# Nanobody substitutions against a lipoyl-binding domain

The starting design was a 119-residue nanobody, modelled with its CDR3 lying along a strand of the target, a lipoyl-binding domain-containing protein from Alphaproteobacteria. Every structure and binding outcome here was computed, and none was measured.

Target sequence: MKIRVKVPKLGLTIEEVTLSSWEKNEGDSVAADEVIATVEGDKANFEVVSPAAGRLLQRVANVGDLVPIGGEIAIVEIG

Starting nanobody: QVQLQESGGGLVQAGGSLRLSCAASGSSFIFNTMGWYRQAPGKLRELVAAITDGGSTDYADSVKGRFTISRDNAKNTVYLQMNSLKAEDTAVYYCNAAAISGQRLYDYWGQGTQVTVSS

Here is the predicted structure of the unmutated complex.
Amino acid sequence: MKIRVKVPKLGLTIEEVTLSSWEKNEGDSVAADEVIATVEGDKANFEVVSPAAGRLLQRVANVGDLVPIGGEIAIVEIG
Amino acid sequence: QVQLQESGGGLVQAGGSLRLSCAASGSSFIFNTMGWYRQAPGKLRELVAAITDGGSTDYADSVKGRFTISRDNAKNTVYLQMNSLKAEDTAVYYCNAAAISGQRLYDYWGQGTQVTVSS
């Protein structure tokens, strides 16, 4: 089963973030709520976590990409 | 592990009403934003309504005046009251809950519940 990790809607005004760095490599195991990437918003950096335990299957976005709210950054394989 | 469970979908006649519910379990925090998205066959998933923990709301233009989002923070539950339903509202409706805690972004999705509006 595959879960797509997305940039969340955290409020009503943020429209996009920049992917700053990856904290995990493709093929790595991840725990639920483990940090996998860092994104840069207008006022601060944020760490994106995996919503479930699994394996980081794919890093969909590249460092430097502008990712809109709801945009996919990663795929995590469960099970 | 956080799980979101939608309920309240089904088949309804045009002009009718439905109330969707979504309960979050396994969370240790109150979500900054909860909301509803929908996806019809062959279309992209679109925002329907969102509500913050402070009660501020955002609605898609197509549902303004017909749908009302609300939440119960003590139950970690979000609701969507859908009135004056139209055939164009037919879609799978997905619950979303998002949080920021310790500068970490948490984003969870439900499995979806089908809403079908017959004319």

Numbering ran sequentially along each chain, without an antibody scheme. Binder Q103 and L105 made backbone hydrogen bonds to the target strand carrying E47 and V49, while CDR1 and CDR2 met the target loop from K9 to L12. At the edges, binder Q1 touched target A52, and binder W109 and R45 lay near target K6.

## The CDR3 strand and the loops beside it

Round 1 combined R104->G, L105->D and D107->R. Binder R104 had formed a salt bridge with target E47 and touched V35 and V49. Binder L105 had nestled among target P8, L10, F46 and V48, and binder D107 had rested on target P8. Predicted affinity was severely compromised, and no reliable pose emerged. Losing a salt bridge and putting a charge into a hydrophobic patch were both plausible causes. The starting design stayed as the working design.

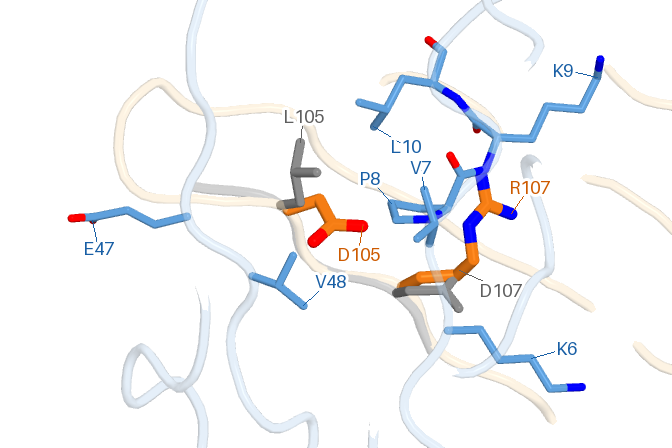
L105->D and D107->R laid onto the earlier pose near target K6, P8, L10 and V48, with old side chains gray, new ones orange and target residues blue. Here and below, any dashes link polar atoms that lie close in one sampled model; the description keeps to bonds found in a majority of the models.

Round 2 made I30->T, T33->V and D58->E. Binder I30 had no consistent contact, T33 had touched target K9 and L10 and hydrogen-bonded to their backbone, and D58 had paired with target K9. Against the working design, predicted binding was stronger, and all three were carried forward. Binder T30 stayed clear of the target, V33 gave up the hydrogen bonding but lay against target L10, and E58 kept the salt bridge. A nonpolar neighbor may have suited that leucine, or the longer acid may have reached the lysine more easily; the effects could not be separated.

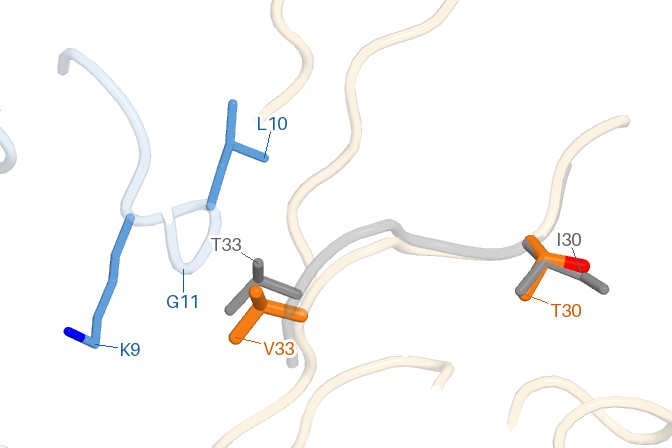
T33->V and I30->T with target K9, L10 and G11.

Round 3 paired I100->L with R104->Y. Binder I100 had touched target F46, and R104 had spanned target V35, V49 and E47. One would expect this variant to bind far more weakly than the working design, and it was dropped. The model gave no dependable placement. Tyrosine could not supply the charge that paired with target E47, though the altered branching at binder position 100 may also have mattered.

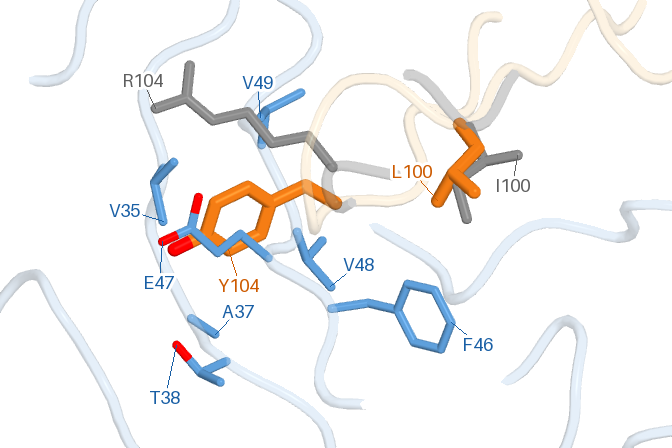
R104->Y and I100->L laid onto the earlier pose near target V35, F46, E47 and V49.

Round 4 tested A99->I, where the binder's alanine had only grazed target L10. Computed affinity was badly compromised, so alanine stayed. The complex had no convincing pose, suggesting that a branched side chain crowded the interface or distorted CDR3.

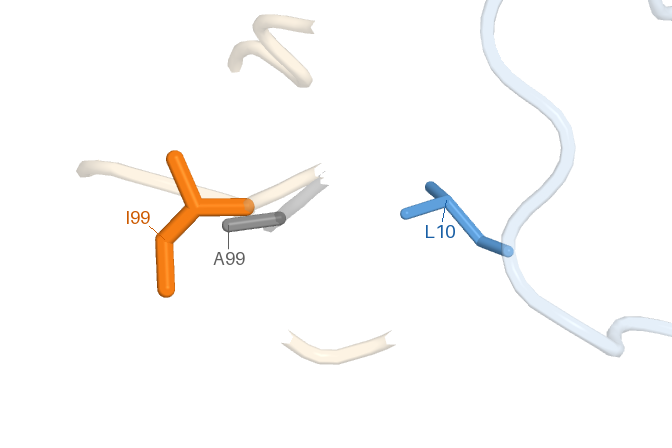
A99->I laid onto the earlier pose beside target L10.

Round 5 replaced the binder aspartate resting on target P8, with D107->W. Relative to the working design, modelled binding was much weaker, and the substitution was discarded. The pose became uncertain. Tryptophan was probably too bulky, and it removed a negative charge near target K6; both explanations also fitted the arginine of round 1.

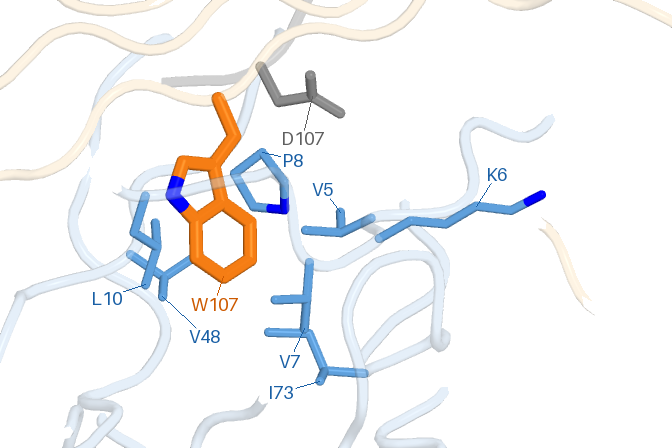
D107->W with target residues including K6, P8, L10 and V48.

Round 6 joined R104->L and Y106->Q. Binder R104 had held its salt bridge to target E47, and Y106 had lain across target D33 and V49. The pair would be expected to bind far less tightly than the working design and was set aside. No trustworthy pose resulted. Leucine lacked the charge and glutamine the broad aromatic face, and either loss could have loosened the strand pairing.

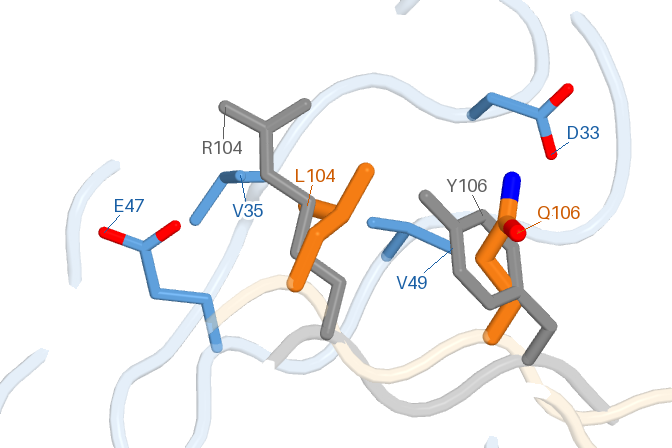
R104->L and Y106->Q with target D33, V35, E47 and V49.

## Around the target's K9 loop

Round 7 made A98->G, at a binder alanine that had brushed target P8, K9 and L10. Predicted affinity was improved, and the glycine entered the working design. It still only skimmed those residues, but new contacts appeared nearby: binder N32 with target L10, binder V33 with target G11, and binder D107 with target K6. Removing the methyl group, or freeing the backbone, may have let the target loop settle closer.

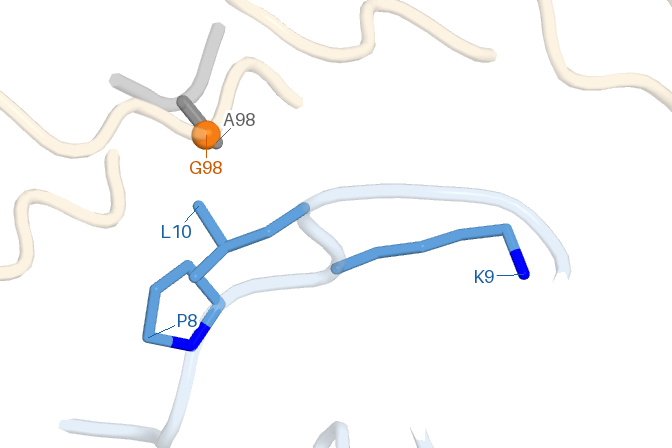
A98->G beside target P8, K9 and L10.

Round 8 tried T52->S, where the binder's threonine had leaned on target L12. Compared with the working design, computed binding was weaker, and threonine was retained. Serine made no lasting contact, although binder L105 picked up target L10. The threonine methyl group had probably provided a useful nonpolar touch against target L12.

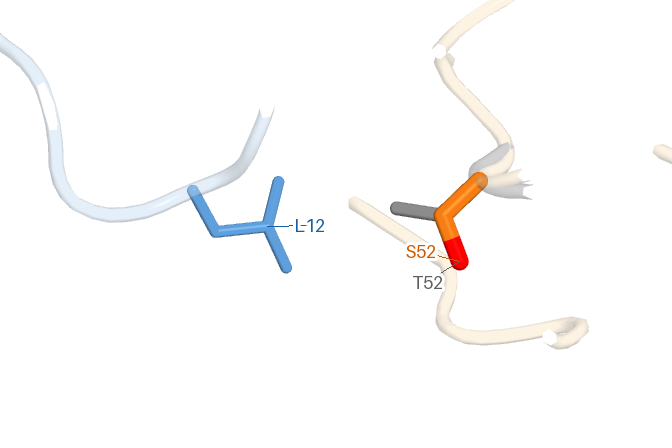
T52->S near target L12.

## The far end of CDR3

Round 9 introduced Y108->D. The binder's tyrosine had hydrogen-bonded to target D33 and rested on P51. One would expect the variant to bind much more weakly than the working design, and it was not kept. The model could not place it reliably. Aspartate offered no ring to cover target P51 and probably repelled target D33.

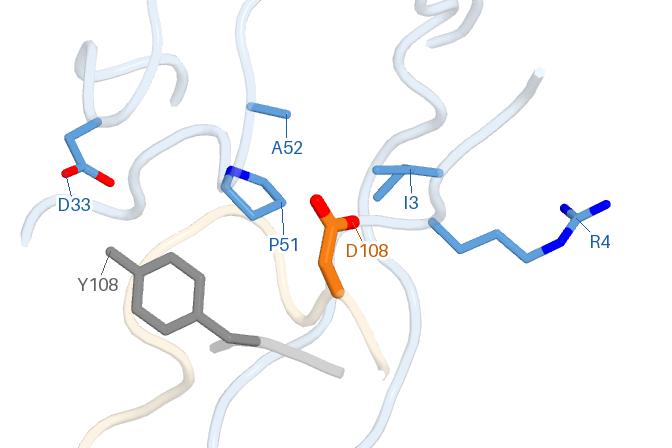
Y108->D laid onto the earlier pose near target D33, P51 and A52.

## CDR1 and its CDR3 neighbors

Round 10 combined N32->E, V33->A and Q103->G. Binder N32 had touched target L10, V33 had covered target K9, L10 and G11, and Q103 had made a backbone hydrogen bond to target E47. Modelled affinity was heavily compromised, and none was adopted. Binder E32 and G103 kept those interactions, but A33 only grazed target K9 and G11. Binder T52 also lost target L12, and binder L105 lost target V48. Alanine may have underfilled its space, although the added charge or the more flexible glycine could have contributed.

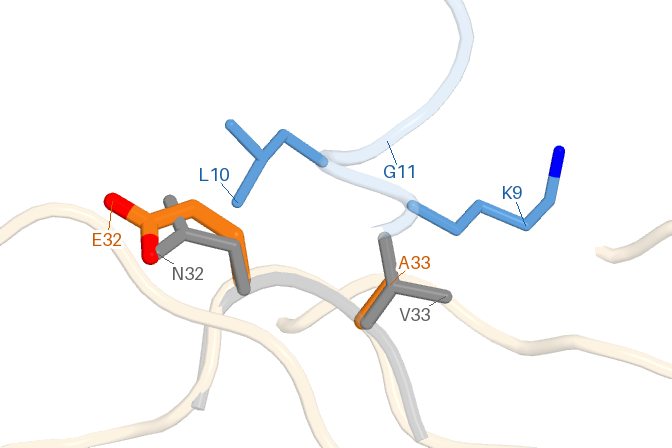
V33->A and N32->E with target K9, L10 and G11.

Round 11 made V33->T, I100->R and Y106->L. Binder V33 had sat against target K9 to G11, I100 against target L10 and F46, and Y106 against target D33 and V49. Against the working design, predicted binding was far weaker, and the set was dropped. No credible pose was found. Threonine at binder position 33 had supported a pose in the starting design, so suspicion fell more on the charge beside target L10 and F46, or on the lost aromatic ring.

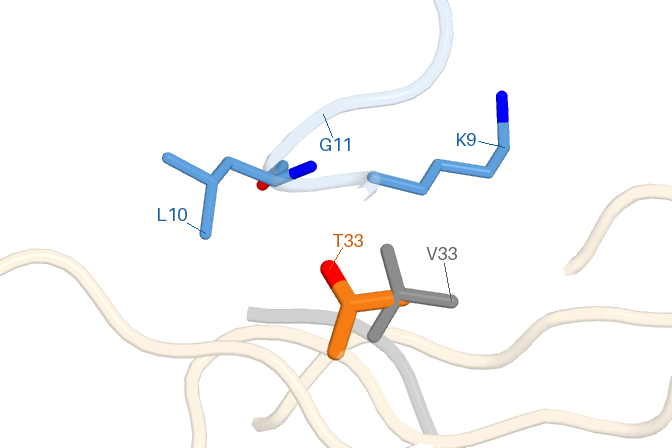
V33->T with target K9, L10 and G11.

Round 12 tested V33->F alone, at the binder valine covering target K9, L10 and G11. This variant would be expected to bind far more weakly than the working design, so valine remained. Its placement was unreliable, probably because the ring was too large for a spot so close to the target backbone.

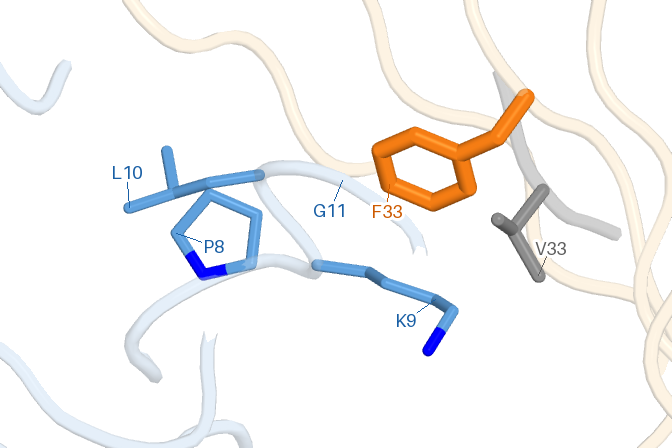
V33->F with target P8, K9, L10 and G11.

## CDR2 and the exposed side chains of CDR3

Round 13 paired E58->Y with R104->K. Binder E58 had formed a salt bridge with target K9 and touched L12, while R104 had bridged to target E47 and lain over V35 and V49. Computed affinity was sharply compromised, and both were discarded. Binder Y58 had no stable contact, and K104 kept the two valines but not the salt bridge; binder L105 gained target L10. Losing both ion pairs was the likely cost, in unknown shares. Lysine's shorter reach may explain why it missed target E47 despite its charge.

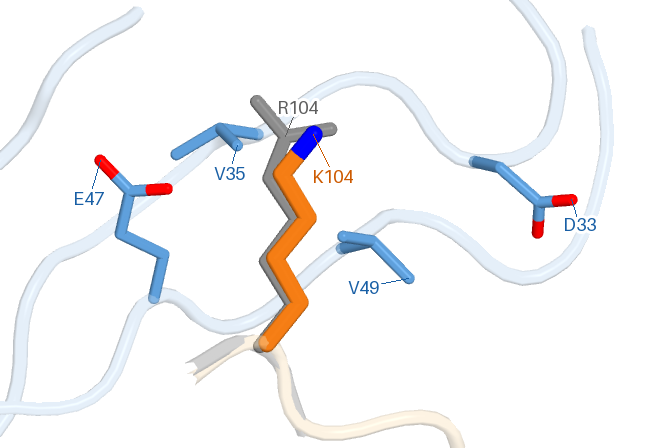
R104->K with target D33, V35, E47 and V49.

Round 14 made T57->M and G102->R. Binder T57 had just brushed target L12, and G102 had no regular partner. Relative to the working design, modelled binding was stronger, and both were carried forward. Neither new side chain made a persistent contact with the target, so the contacts did not explain the gain.

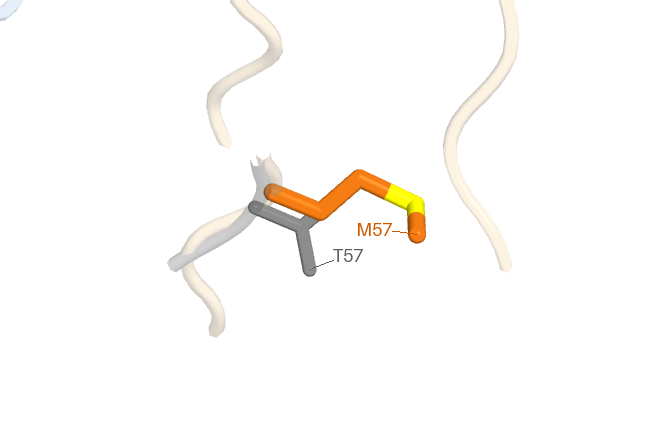
T57->M, with no target residue close enough to be drawn.

Round 15 combined A50->L and Y106->L. Binder A50 had touched target K9, and Y106 had covered target D33 and V49. One would expect much weaker binding than for the working design, and neither was kept. The pose was again uncertain. Leucine at binder position 50 may have crowded target K9, or the tyrosine's flat face may have been missed.

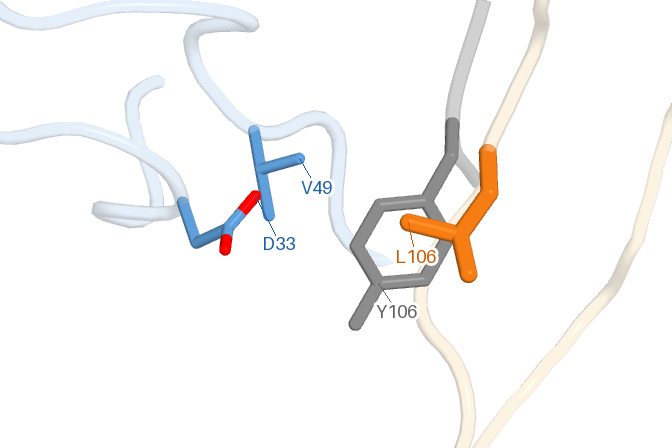
Y106->L with target D33 and V49.

Round 16 tried Y108->I, removing the binder ring that had rested on target P51 and hydrogen-bonded to D33. Predicted affinity was greatly compromised, so tyrosine stayed. Isoleucine found no steady partner. Binder Q1 lost target A32 and A52, and binder R104 lost target V35, while gains from binder R104 to the target D33 backbone and binder L105 to target L10 did not compensate. Together with round 9, this suggested that the site needed tyrosine's ring, its hydroxyl or both.

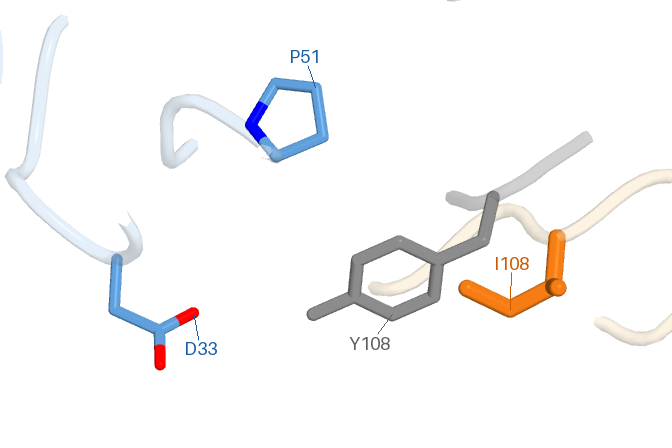
Y108->I with target D33 and P51.

## What the predictions favored

The best design overall came from round 14 and carried I30->T, T33->V, T57->M, D58->E, A98->G and G102->R. It was predicted to bind far better than the start, with moderate confidence in the modelled interface.

Final nanobody: QVQLQESGGGLVQAGGSLRLSCAASGSSFTFNVMGWYRQAPGKLRELVAAITDGGSMEYADSVKGRFTISRDNAKNTVYLQMNSLKAEDTAVYYCNAGAISRQRLYDYWGQGTQVTVSS

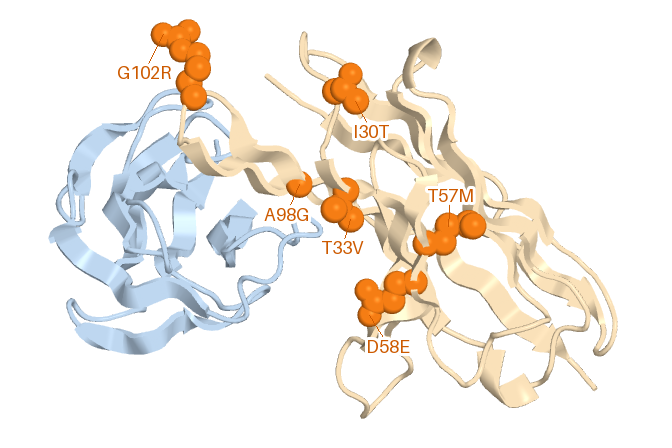
The final complex, with the target pale blue, the binder pale orange and side chains differing from the start shown as orange spheres.

The predictions favored a CDR3 paired by its backbone with target E47 and V49, with hydrophobic binder I100 and L105 against the patch formed by target P8, L10, F46 and V48. They favored an arginine at binder position 104 for target E47, a tyrosine at 106 over target V49, and an acid at 58 for target K9. All of these side chains were changed only in combinations, so their individual weights remained uncertain.

Single substitutions gave firmer support to binder Y108 against target D33 and P51, D107 near target K6 and P8, and T52, although its contact with target L12 was not evident in the final model. Beside the target's K9 loop, the predictions preferred compact binder residues: valine at 33, glycine at 98 and alanine at 99. They argued against adding bulk at binder positions 33, 99 or 107, placing charges against the hydrophobic patch, and giving up the salt bridges or the two tyrosines.